# Side-chain substitutions in a minibinder against XkdF

The target is XkdF, a phage-like element PBSX protein from an uncultured Caudovirales phage. Its binding site comprises a proline-containing loop, a basic strand, and a short helix and loop that mix hydrophobic and acidic residues. The binder has 92 residues and approaches mainly with its strands. All structures and binding outcomes described here are computed, and none comes from an assay.

Target sequence: MATRSRIGVELEGGKVISVYCHHDGYISGVGTDLMEKFPNGTDSSEVEEYIKEGDRSSVDLSYKEWRDERCPPKRRETVSLFFDGDIEEYGYLYTAEGEWLVKKSGSQVERDPVPLAYVLSGTVNI

Starting binder: GREQFEAVYKYDAIDPDTGEELEIRVDVDVIVDENDDYTVFVNVYAIDANRNYELLEDEDAFGTTVEPVTRDADGTFTVTINGEELELVFRQ

Predicted starting complex, target first:
Amino acid sequence: MATRSRIGVELEGGKVISVYCHHDGYISGVGTDLMEKFPNGTDSSEVEEYIKEGDRSSVDLSYKEWRDERCPPKRRETVSLFFDGDIEEYGYLYTAEGEWLVKKSGSQVERDPVPLAYVLSGTVNI
Amino acid sequence: GREQFEAVYKYDAIDPDTGEELEIRVDVDVIVDENDDYTVFVNVYAIDANRNYELLEDEDAFGTTVEPVTRDADGTFTVTINGEELELVFRQ
Repeated sequence: MATRSRIGVELEGGKVISVYCHHDGYISGVGTDLMEKFPNGTDSSEVEEYIKEGDRSSVDLSYKEWRDERCPPKRRETVSLFFDGDIEEYGYLYTAEGEWLVKKSGSQVERDPVPLAYVLSGTVNI
Repeated sequence: GREQFEAVYKYDAIDPDTGEELEIRVDVDVIVDENDDYTVFVNVYAIDANRNYELLEDEDAFGTTVEPVTRDADGTFTVTINGEELELVFRQ
């Protein structure tokens, strides 16, 4: 069974656009791949262009045309609505400050998303 | 966890500035939380002849109307878009 995720970028004004990613949504999959492709400090416009390409099968593979109806990115009005307003197992957000945050679905609602770098280094478990 | 229901509605329009034929796609998502409370999201897109999507800033772009989502007694969500009533479909 695939581990699903959403991959988003924070826009000016605090809105988020995001896409679905079908495979390998866990930290050592999508998490590792995102940090490699767009290291912290990457200009957020590069991530925005990536998100505008539409839904993903994996970080480096776009979703196939027969799912066209679900390809375009979604907009959420706030970071909170991105992390807590969808059903995929993991949410990954590139912030306006140039770093990745991650939150696992079903986490306690009082916990904030955490820096992906901390999870990848083993400093924080989610 | 959370549950997602969605409706997708499409209609044809003409860009008033360029005369270009576009398809307008309206996505309505309902996300139901563990407390059975729900949040409604609306996204509106213009699709050009080359199948390029543009996410529109305004939900009422091209005269789009989306009435409030309602939930009936059996738990079914419905929405009326441009006068057409649609049932939202569960997504896994």

All substitutions are in the binder, and residues of XkdF are marked "target". Each mutant is compared with the parent sequence, the best design so far, and its substitutions are kept only if it ranks higher.

## The charged rim and its neighbours

The first mutant is L56Q+R91D. The backbone of L56 hydrogen-bonds to target R75, while R91, on strand 8, lies near the like charge of target R70. The pair is predicted to be deleterious. Q56 keeps the backbone bond, but D91 forms no salt bridge and only grazes target I87. R25 also loses its hydrogen bond to the backbone of target E69, which may outweigh any relief of repulsion.

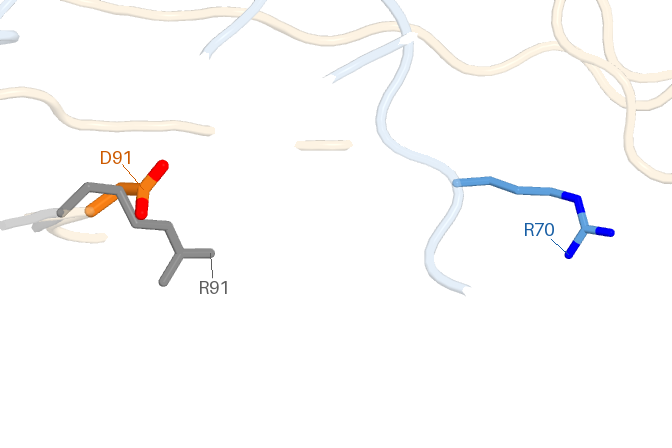
R91D is shown beside target R70, with the old side chain gray, the new one orange and the target blue. In every panel, a dashed line is a polar contact in that particular model; a bond that most other predictions lack is treated as absent in the text.

R25A+F41W alters two central strands. R25 forms a salt bridge and a hydrogen bond with target E69 and rests against target P72, while F41 lies on target R76 and L81. Predicted affinity falls sharply. The binder shifts, A25 makes no lasting contact, and W41 keeps target R76 but loses target L81. Either the lost arginine or the bulkier ring could be responsible.

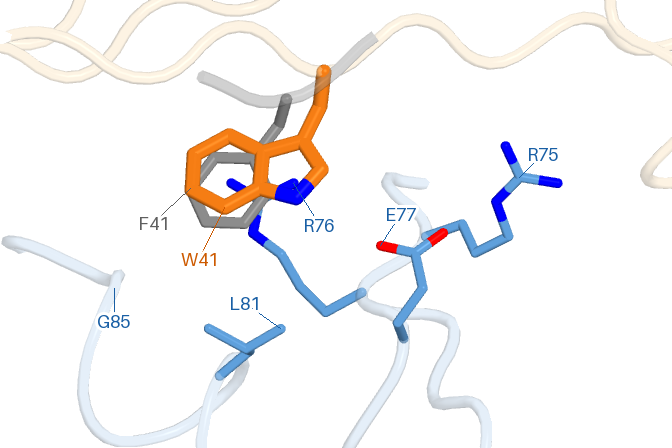
F41W is shown with target R75, R76, E77, L81 and G85.

R2H+K10Y replaces two basic residues. R2, in the N-terminal loop, pairs with target D84 and hydrogen-bonds to the backbone of target D84 and D86; K10, on strand 1, pairs with target E69. This mutant ranks far lower. In its shifted pose, both new rings only brush the target, suggesting that at least one of the charge pairs helps position the binder.

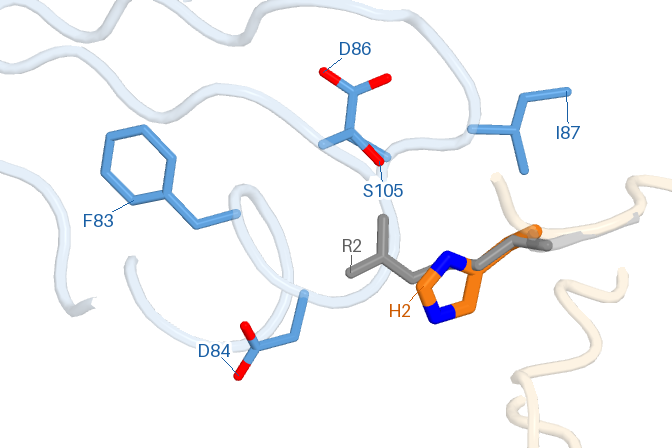
R2H is shown with target F83, D84, D86, I87 and S105.

In E3Q+L56I, the original glutamate on strand 1 scarcely reaches target I87, and the leucine bonds to target R75 through its backbone. The change is predicted to be neutral, so the parent sequence stays. Q3 remains peripheral and I56 only skims target R75, while N43 and Y45 gain packing contacts. Neither replaced side chain seems to contribute much.

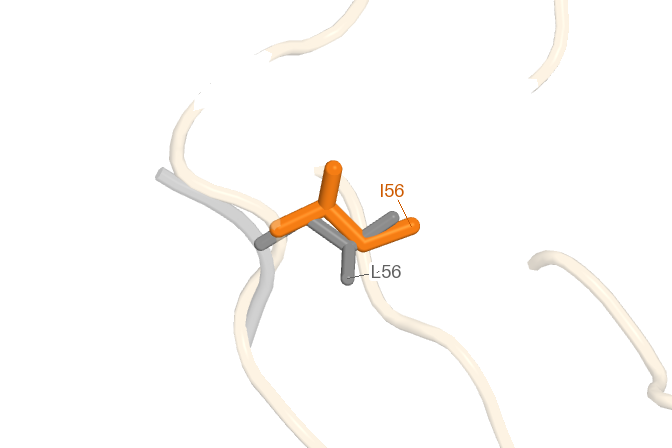
L56I is shown with no target residue near enough to draw.

## The central strands and the chain ends

Q4L+D29Y changes a strand 1 glutamine that touches target I87 and a strand 2 aspartate that pairs with target K74. The modelled interaction gets much weaker, and the binder can no longer be placed reliably. Removing an acid opposite the basic strand is a plausible cause, although this mutant cannot separate the two substitutions.

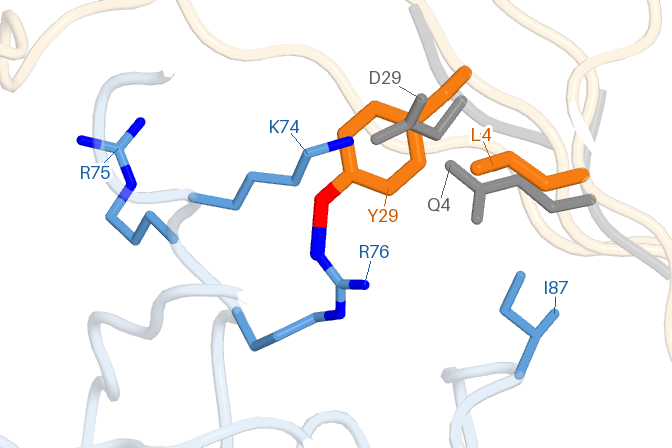
D29Y and Q4L are shown with target K74, R75, R76 and I87.

F41E+Y45E puts acids in place of two rings on strand 3. F41 contacts target R76 and L81, while Y45 lies against target P72 and hydrogen-bonds to the backbone of target P73. The pair is predicted to destabilize the complex severely. No dependable binding mode emerges. Despite the positive charges nearby, this surface probably needs nonpolar packing that glutamate cannot supply.

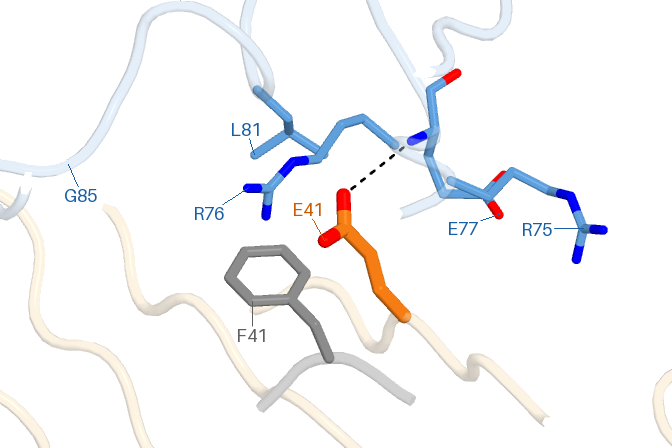
F41E is shown with target R75, R76, E77, L81 and G85.

R2Q+Y53W alters the arginine that holds target D84 and D86, and a strand 4 tyrosine that touches target P72 and bonds to the backbone of target D68. Predicted affinity falls. Q2 keeps a hydrogen bond to the backbone of target D84 but has no salt bridge, while W53 contacts target K52, P72 and P73. The larger ring may be unable to compensate for the missing charge.

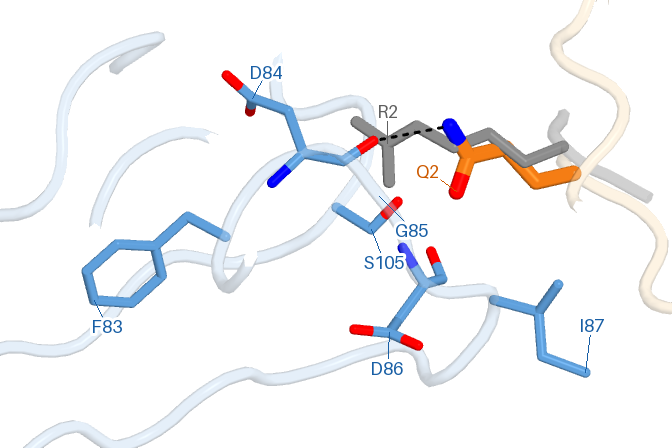
R2Q is shown with target F83 through I87 and target S105.

F41A+Q92W removes the ring lying on target R76 and L81 and enlarges the C-terminal residue, whose backbone bonds to target R4. The mutant ranks far below the parent sequence. Its placement is uncertain, but alanine would be expected to leave a gap that a tryptophan elsewhere is unlikely to fill.

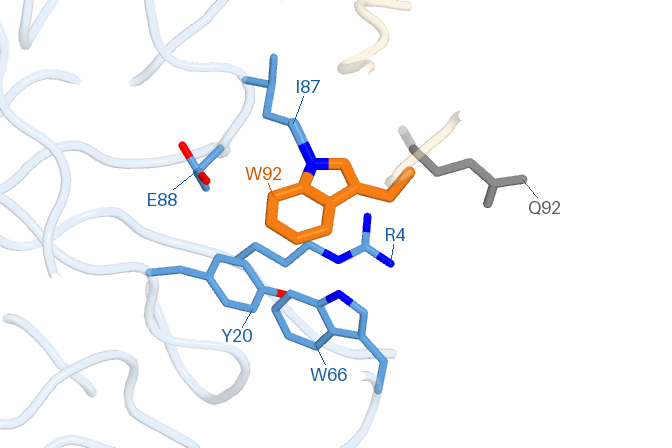
Q92W is shown with target R4, Y20, W66, I87 and E88.

R2Q+R91Q neutralizes two arginines, one paired with target D84 and the other close to target R70. The combination is predicted to be strongly deleterious and yields no trustworthy pose. Losing an attractive charge pair may cost more than easing a repulsion gains.

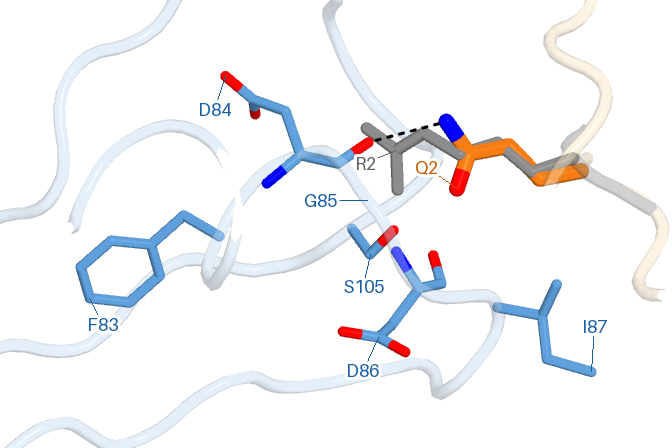
R2Q is shown near target D84, D86, I87 and S105.

## Around the proline loop and the acidic loop

K10L+Y45E replaces the lysine paired with target E69 and the tyrosine that engages target P72 and P73. The modelled interaction becomes far weaker, leaving the new contacts unresolved. Aromatic rings often stack well on proline, so losing Y45 is a reasonable explanation, though the missing salt bridge may also count.

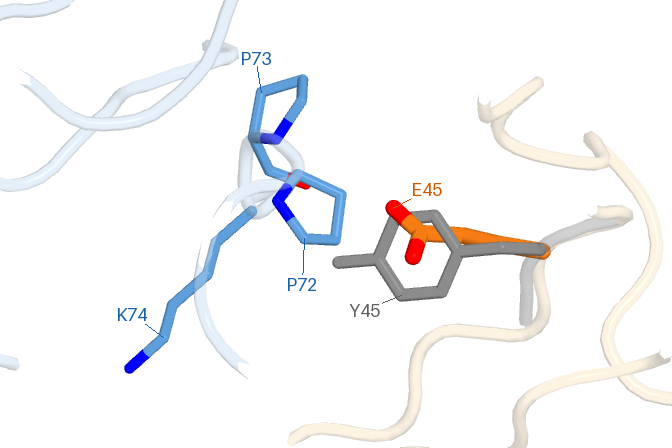
Y45E is laid onto the parent's pose beside target P72, P73 and K74.

Q4I+R25Q changes the neighbour of target I87 and the arginine spanning target E69 and P72. Predicted affinity drops steeply, and no clear arrangement of the chains results. Glutamine lacks the reach and charge of arginine, which may matter here, but R25 has not been changed alone.

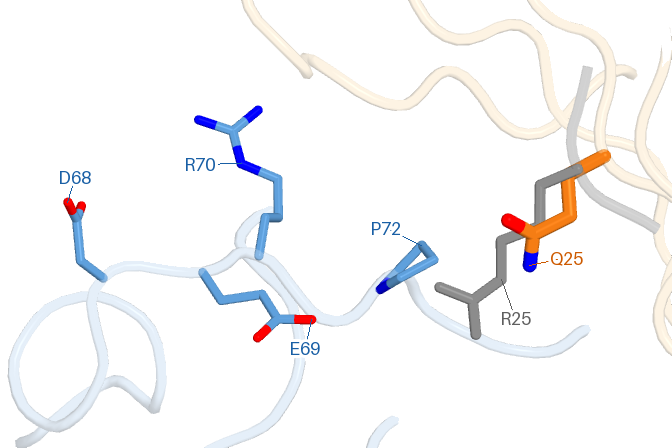
R25Q is shown with target D68, E69, R70 and P72.

R2H+E57Q affects two binder loops: R2 engages target D84 and D86, and the backbone of E57 bonds to target R75. This mutant ranks much lower, with no reliable structure to inspect. Histidine is shorter than arginine and mostly uncharged, so it probably serves the acidic loop poorly.

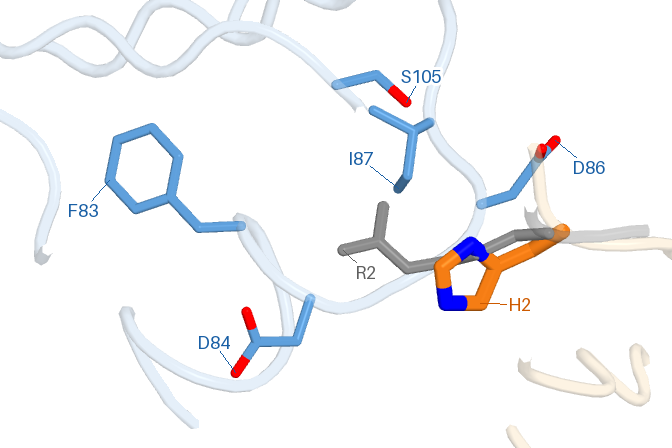
R2H is shown near target D84, D86, I87 and S105.

Y45P+R51I replaces the tyrosine at target P72 and P73 and a strand 4 arginine in marginal contact with target D68. Together they are predicted to destabilize the complex greatly, and the binder's position is undefined. Proline removes both the aromatic ring and a backbone hydrogen-bond donor, so it may distort strand 3 as well. The parent sequence is still the starting binder.

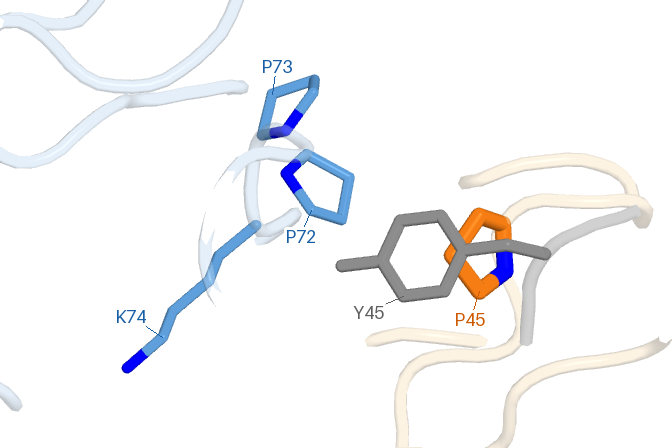
Y45P is laid onto the parent's pose beside target P72, P73 and K74.

## The basic strand and its flanks

D29E+L55F lengthens the acid paired with target K74 and puts a ring in place of the strand 4 leucine that touches target R75. Predicted affinity rises, and this mutant becomes the parent sequence. E29 forms salt bridges with both target K74 and R76, although it also approaches the like charge of target D86. F55 spreads across target I17, P73, K74 and R75. Longer electrostatic reach and broader packing could each contribute.

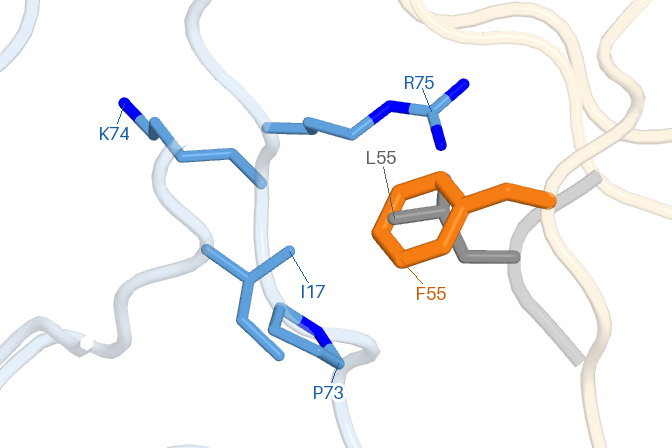
L55F is shown with target I17, P73, K74 and R75.

R2F+F55D exchanges that newly placed ring for an acid and replaces R2, which in this parent contacts target D84, D86, I87 and S105. The pair is predicted to be highly deleterious. F2 makes only glancing contacts. D55 gains a salt bridge to target R75, but E57 loses its own, and the packing of position 55 against target I17, P73 and K74 disappears. The new charge pair apparently cannot offset the combined losses.

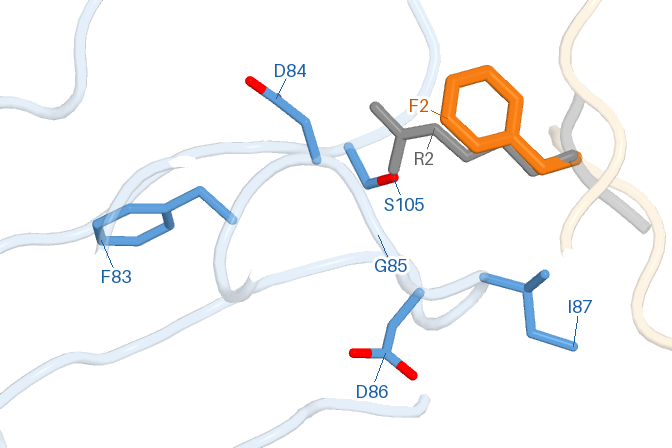
R2F is shown with target F83 through I87 and target S105.

R2K+Y45H substitutes another base at target D84 and D86 and another ring at target P72 and P73. The modelled interaction gets much weaker. H45 preserves the tyrosine's contacts, whereas K2 retains only a hydrogen bond to the backbone of target D84. This suggests that the branched guanidinium group of arginine matters beyond its charge, although the smaller ring at position 45 may share the cost.

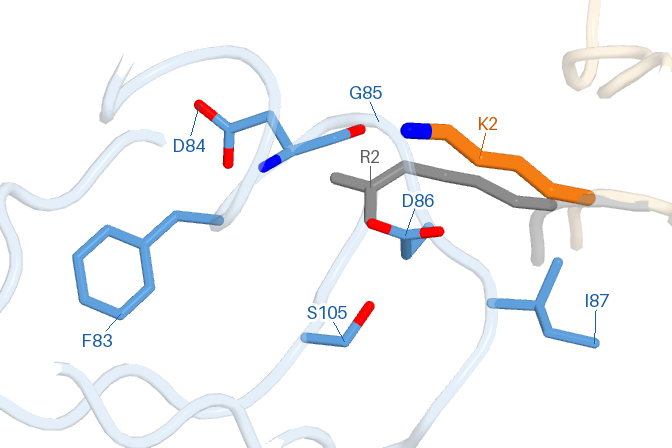
R2K is shown with target F83 through I87 and target S105.

Q4L+F55W changes the glutamine against target I87 and the phenylalanine covering target I17 and P73 through R75. The pair is predicted to be beneficial, and both substitutions are kept. L4 offers target I87 a nonpolar partner, and Q92 now touches that residue too. W55 lies against target I17, P73 and R75. Better hydrophobic burial at either position could explain the gain. Because Q4L is tolerated here, D29Y is the likelier cause of the earlier loss with Q4L+D29Y.

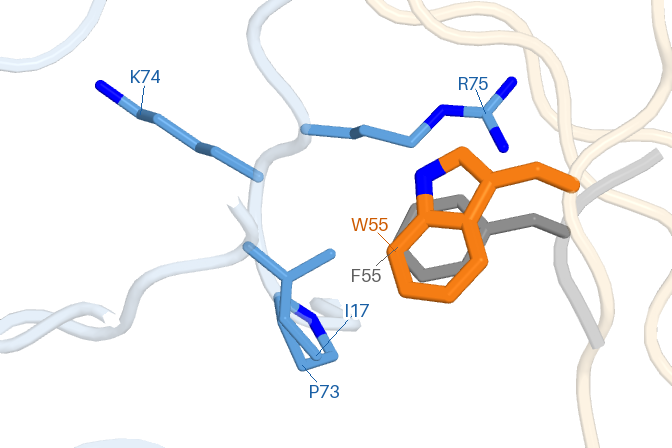
F55W is shown with target I17, P73, K74 and R75.

## The whole interface

The best design carries Q4L+D29E+L55W relative to the starting binder. It ranks far higher than the start, and its interface is predicted with confidence.

Final binder: GRELFEAVYKYDAIDPDTGEELEIRVDVEVIVDENDDYTVFVNVYAIDANRNYEWLEDEDAFGTTVEPVTRDADGTFTVTINGEELELVFRQ

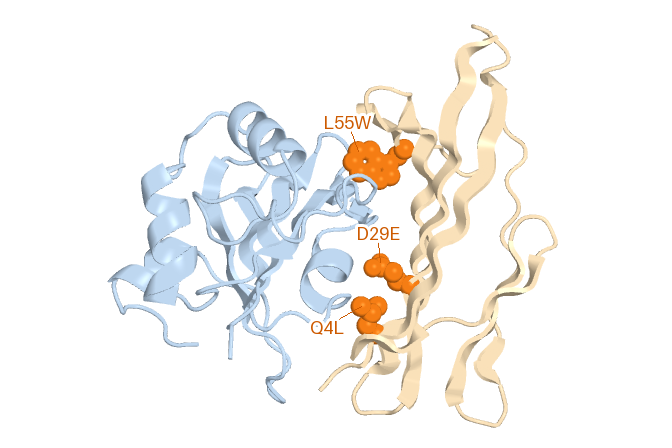
The final complex is shown with the target pale blue, the binder pale orange and the side chains that differ from the start as orange spheres.

The predictions favor an aromatic binding face bordered by well-placed charges. F41 covers target R76, L81 and G85, Y45 and Y53 engage target P72 and P73, and a large ring at position 55 reaches target I17. Glutamates suit positions 29 and 57, with E29 pairing with target K74 and R76, and E57 with target K15 and R75. Leucine at position 4 fits against target I87.

Arginine is favored at position 2, where it bonds to target D84, D86 and S105; every mutant replacing it ranks lower, even with lysine. R25, beside the proline loop, also appears worth keeping. Because the substitutions come in pairs, these individual preferences remain inferences. Within that limit, the predictions argue against shortening these arginines, removing the acid at position 29, putting proline into strand 3, or trading the rings at positions 41, 45 and 55 for acids simply because the target surface is basic.